The target is a glutaredoxin-related protein from Bacteria candidate phyla.

Target sequence: MMRVIIYTTPTCRSCGVAKQFLAERGVGFTEYDISKDQKKMVELVSRTGRASVPIIEIDGDFIVGFDKHRLAKKLGLL

Starting minibinder sequence: SNNDGDEIERIAYQIIQFIFALHDDISEREKRKIFRKAREAVREAIEKGMSAEEAAEAIYKMILDAIEAAKNR

Here is the predicted structure of the unmutated complex.
Amino acid sequence: MMRVIIYTTPTCRSCGVAKQFLAERGVGFTEYDISKDQKKMVELVSRTGRASVPIIEIDGDFIVGFDKHRLAKKLGLL
Amino acid sequence: SNNDGDEIERIAYQIIQFIFALHDDISEREKRKIFRKAREAVREAIEKGMSAEEAAEAIYKMILDAIEAAKNR
């Protein structure tokens, strides 16, 4: 069972698009709002080099931004 | 890379842009002031030999404090 987490903020314009992409393909995910979680944001920047949302974690691997092709490939949808 | 200074600079920029995206009510003048303070904090973190993670935490807190101060004026 794949563990999918999408890191978002309330002001993230493309996060809705990413969530809809996952939902339309039947992929379960946990949404995590990082806007007030300093420690999680620092961890994400340390791991990815980026502080922009969305960030999608799949079984401990990180995809920064909504990259439809990378996401589909990682989820086995291609 | 063993060049922690370059990494601290990159991380600070990412944190600044992240926080500015959360706070759409900050004037460009205030953003420039905060950016200058962040660059000073980066220099200090490098001089102190802070790890990238330590520097990121310190810079994050400094930026949030500066934003709160700007909103309370």

All structures and binding outcomes here are computed, not measured.

What does Q14->A do in the binder's first helix, where Q14 lies against target R50 and hydrogen-bonds to the backbone of target A51?

Predicted affinity decreases, and the starting design remains the parent sequence. The variant cannot be placed reliably on the target, but a likely cause is that alanine's side chain cannot hydrogen-bond.

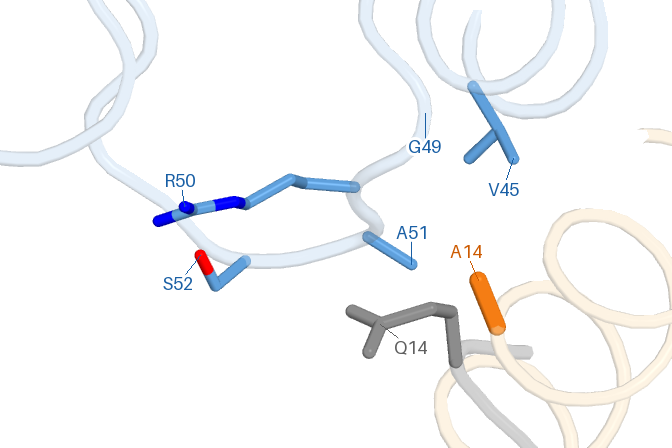
Q14->A, with the old side chain in gray, the new one in orange and target residues, including R50 and A51, in blue. Throughout, dashed lines are the polar contacts of just the one model drawn; the discussion ignores those that don't recur across predictions.

How does E57->D fare in helix 3, where E57 touches target V42 and hydrogen-bonds through its backbone to target Q38?

The predicted effect is positive, and D57 joins the parent sequence. The shorter acid makes the same contacts, so they do not explain the gain.

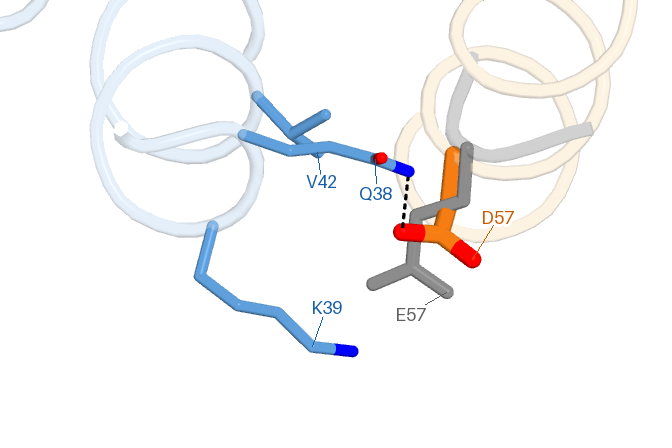
E57->D beside target Q38, K39 and V42.

Neither binder R10 nor L64 touches the target steadily, so what comes of R10->Q + L64->M?

Predicted affinity increases, and both substitutions are kept. Q10 grazes target G49, M64 makes no lasting contact, and binder D57 loses its backbone hydrogen bond to target Q38. These changes offer no clear explanation, and neither substitution can be credited alone.

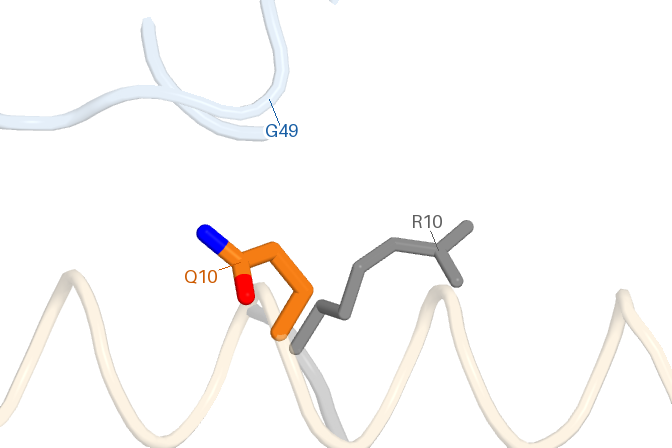
R10->Q near target G49.

What follows from L22->Q + A52->R, given that L22 rests on target T9 and S35 while A52 just reaches target S46?

Predicted affinity increases greatly, and both are carried forward. R52 lies against target S46 and hydrogen-bonds to its backbone, while Q22 only brushes T9 and S35. Binder F18 gains contact with target S35, and binder E53 approaches target E43. Binder A56 loosens from target V42, and binder D57 loses a hydrogen bond to target Q38. Arginine's long reach may supply a new anchor, though it is not tested separately.

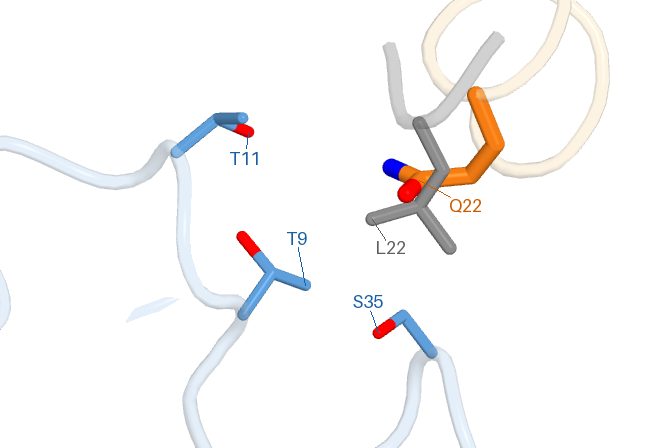
L22->Q beside target T9, T11 and S35.

Binder Q14 bonds to target A51, and binder E53 sits near the like charge of target E43. What does Q14->L + E53->R do?

The predicted effect is strongly negative, so the parent sequence stands. No dependable model of the complex emerges. Arginine might suit E43, but leucine cannot replace glutamine's hydrogen bond; either substitution could contribute to the loss.

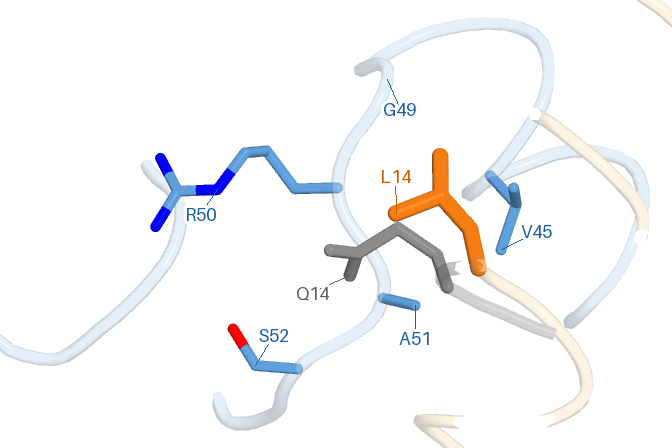
Q14->L near target G49, R50 and A51.

What about Q14->L + Y60->H, which replaces the same glutamine along with a tyrosine that covers target Q38, M41 and V42?

Predicted affinity decreases sharply, and neither is kept. The binder's placement is again uncertain. The recurrence of L14 casts suspicion on it, although the smaller, more polar histidine may also cover the target helix less well.

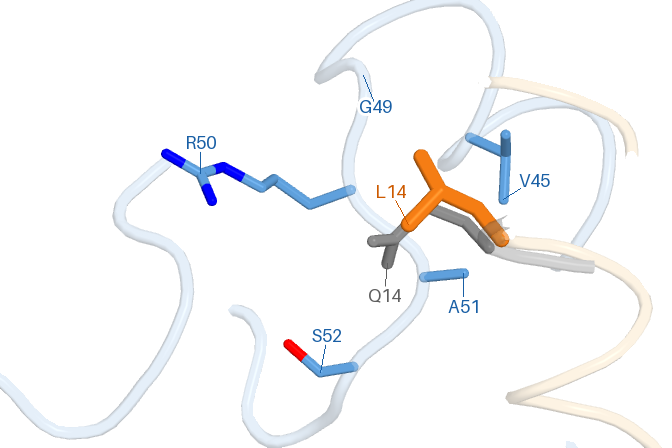
Q14->L with target V45, R50 and A51.

How does Q14->D + A56->V turn out, when Q14 adjoins target R50 and A51, and A56 skims target V42, V45 and S46?

There is a large decrease in predicted affinity, and the pair is dropped. D14 forms a salt bridge with R50 and touches A51, but lacks the backbone hydrogen bond. V56 presses against V42 and V45, while binder I15 loses target M41 and V45, and binder F18 loses target S35. The salt bridge apparently cannot offset the missing bond, possible crowding by valine, or both.

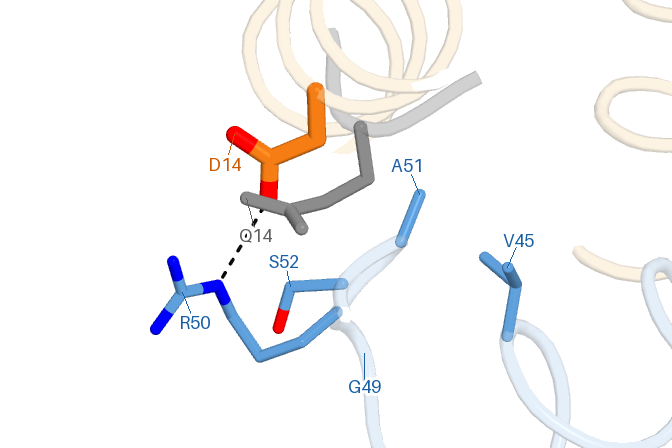
Q14->D beside target R50, A51 and S52.

Does G5->A matter, at a binder position with no steady target contact?

Predicted affinity is essentially unchanged, and G5 stays. Alanine generally suits helices better than glycine, but it too makes no lasting contact here.

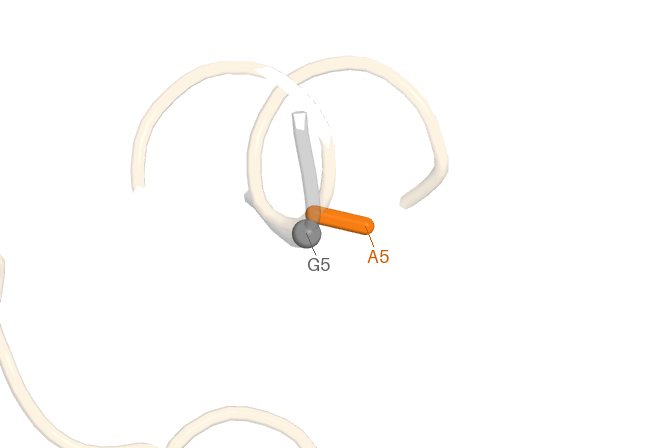
G5->A, with no target residue close enough to draw.

What happens with Q14->N, which shortens the amide side chain that meets target R50 and A51?

The predicted effect is large and negative, so Q14 remains. N14 hydrogen-bonds to the backbone of target G49 instead, giving up both original contacts. Because the amide is preserved, this suggests that glutamine's length matters.

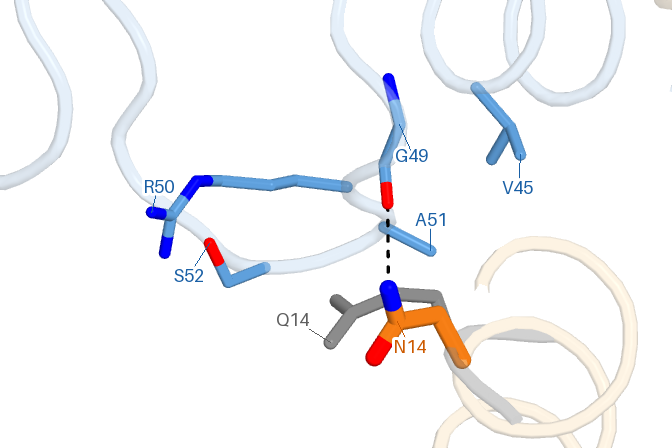
Q14->N near target G49, R50 and A51.

Binder A56 lightly touches target V42, V45 and S46, and binder K61 grazes target Q38. What results from A56->I + K61->S?

Predicted affinity decreases, leaving the parent sequence as it is. I56 fits against those same residues, and S61 hydrogen-bonds to Q38. Binder Q14 gains a bond to the backbone of target G49, and binder F18 and Q22 settle against target V53 and T9, respectively. However, binder I11 and I15 lose target V45, and I15 also loses target M41. As in the V56 variant, bulk at 56 may displace helix 1, though neither variant isolates this.

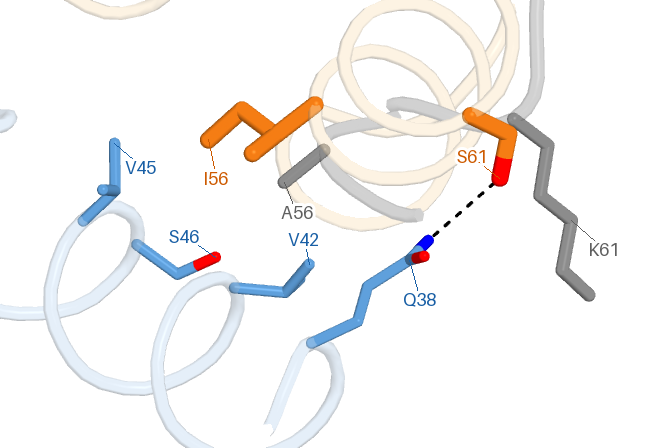
A56->I + K61->S with target Q38, V42, V45 and S46.

What is the effect of F18->K, where the binder's ring sits among target T9, I34, S35, M41 and A51?

Predicted affinity decreases steeply, and F18 is retained. The variant has no reliable bound arrangement. A charged, flexible lysine is probably a poor substitute for a ring in this largely nonpolar patch.

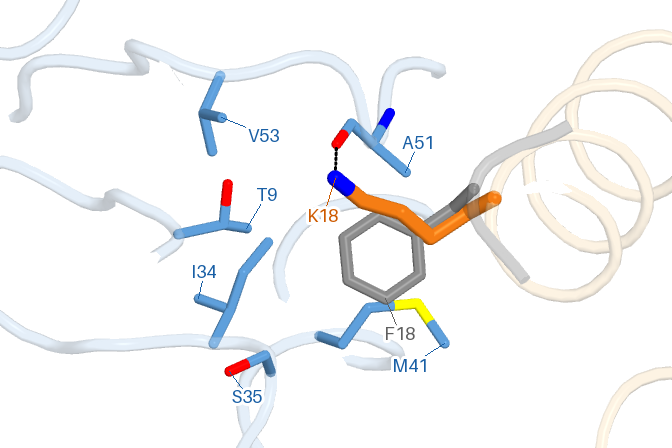
F18->K among target T9, I34, S35, M41 and A51.

And E53->Y, which replaces the binder acid lying near target E43?

Predicted affinity increases, and Y53 enters the parent sequence. The tyrosine lies across target V42, E43 and S46. It plausibly helps both by removing charge repulsion and by covering more of the target helix.

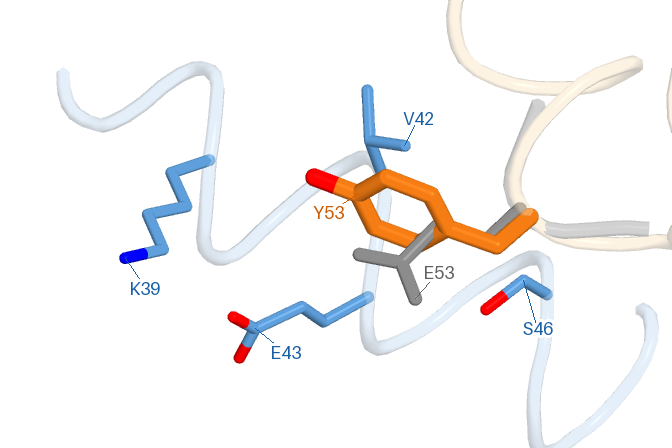
E53->Y beside target V42, E43 and S46.

Binder I15 nestles against target M41 and V45. How does I15->F compare?

Its predicted effect is negative, so I15 stays. F15 keeps both partners and adds target V42, and binder Q14 gains contact with target G49, but binder R52 no longer lies snugly against target S46. The larger ring may shift how the binder sits.

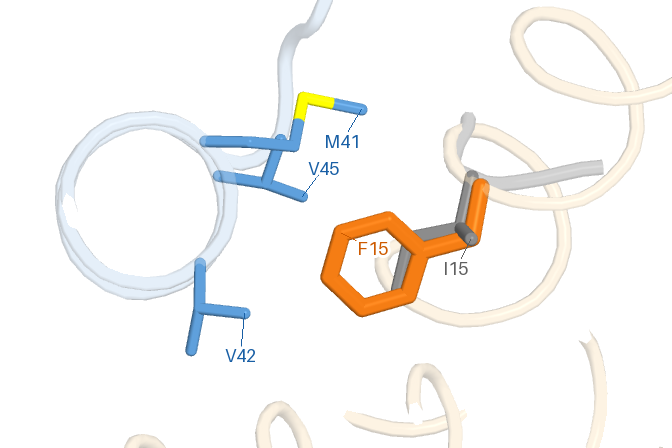
I15->F with target M41, V42 and V45.

What does Q14->R bring to the position that touches target R50 and bonds to target A51?

It brings a decrease in predicted affinity and is discarded. R14 still leans on R50, but the backbone hydrogen bond is gone and positive charges now sit close together. Both changes probably count against it.

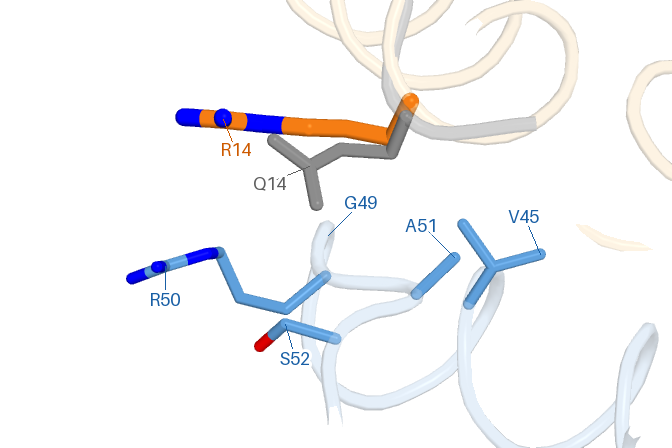
Q14->R near target R50 and A51.

How does Q10->L + Y53->K fare, given that Q10 skims target G49 and R50 while Y53 covers target V42, E43 and S46?

Predicted affinity decreases, and neither is adopted. L10 rests against G49, but K53 only brushes S46, and binder R52 loses its close fit there. Lysine forms no salt bridge with E43, so losing the ring's coverage is a plausible cause, although L10 may share responsibility.

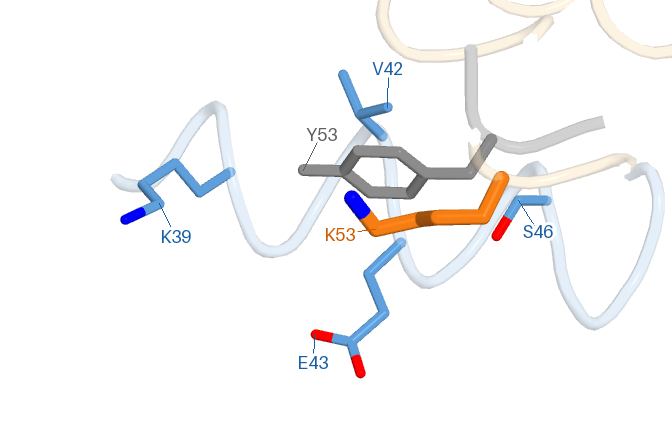
Y53->K beside target V42, E43 and S46.

What comes of D6->R, a charge reversal at a binder position lacking steady target contact?

The predicted effect is about neutral, and the parent sequence keeps D6. R6 also finds no stable partner, which probably explains why the charge matters little.

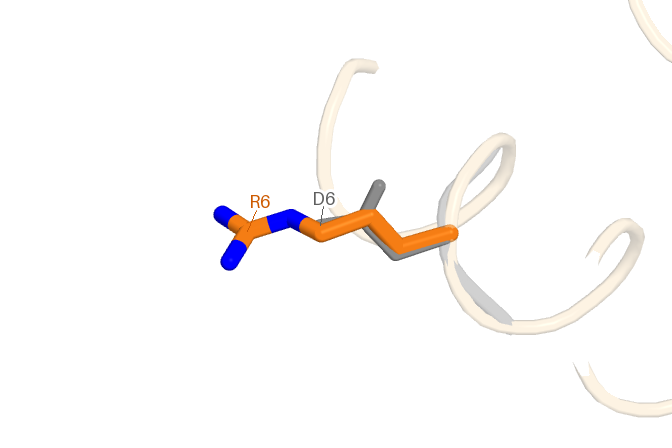
D6->R, with no target residue near enough to show.

Binder F18 contacts target T9, I34, S35, M41 and A51, and binder Y60 contacts target Q38, M41 and V42. What does F18->Y + Y60->V do?

Predicted affinity decreases, and both are set aside. Y18 keeps most of the ring's contacts and hydrogen-bonds to the backbones of I34 and S35. V60 keeps the same partners, but binder I15 loses target M41. Burying a hydroxyl or shrinking residue 60 may cost more than the new bonds return; the effects cannot be separated.

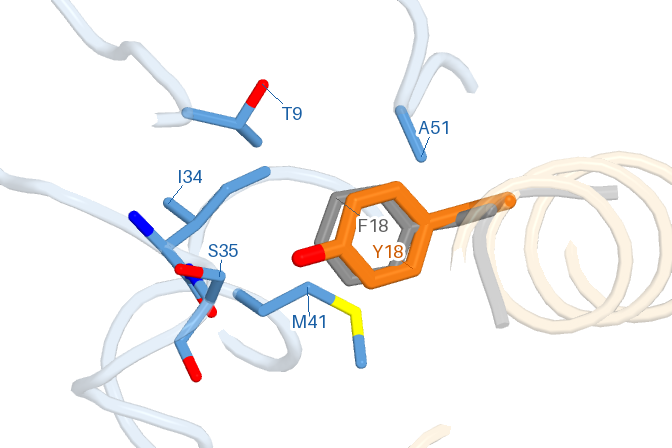
F18->Y among target T9, I34, S35, M41 and A51.

The best design overall carries R10->Q + L22->Q + A52->R + E53->Y + E57->D + L64->M. Its interface is modelled with confidence, and its predicted affinity is far above that of the starting design.

Final sequence: SNNDGDEIEQIAYQIIQFIFAQHDDISEREKRKIFRKAREAVREAIEKGMSRYEAADAIYKMIMDAIEAAKNR

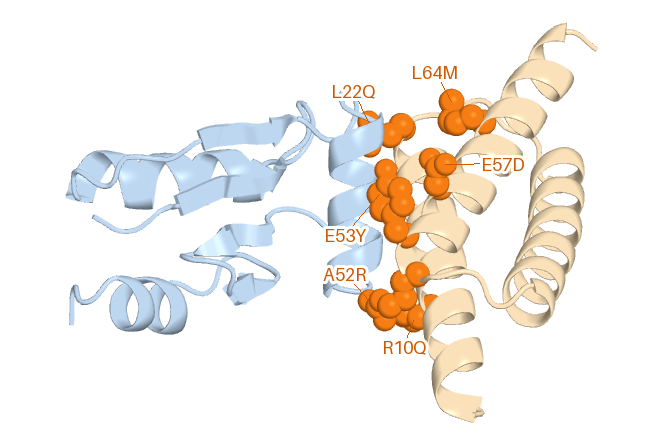
The whole final complex, with the target in pale blue, the binder in pale orange and side chains that differ from the start as orange spheres.

For this target, the predictions favor a binder that covers target M41, V42 and V45 and hydrogen-bonds to nearby backbone. On binder helix 1, they favor glutamine at 14 to reach target A51, phenylalanine at 18 for the patch around target I34, and isoleucines at 11 and 15 against target V45, though 11 is never varied. On helix 3, they favor tyrosine at 53 across target V42, E43 and S46. Paired substitutions also support, less directly, arginine at 52 for the backbone of target S46, a small alanine at 56, and tyrosine at 60 over target Q38, M41 and V42.

The predictions argue against replacing binder Q14, placing lysine at 18, leaving an acid at 53, or adding bulk at 15 and possibly 56, where new contacts come with the loss of existing ones.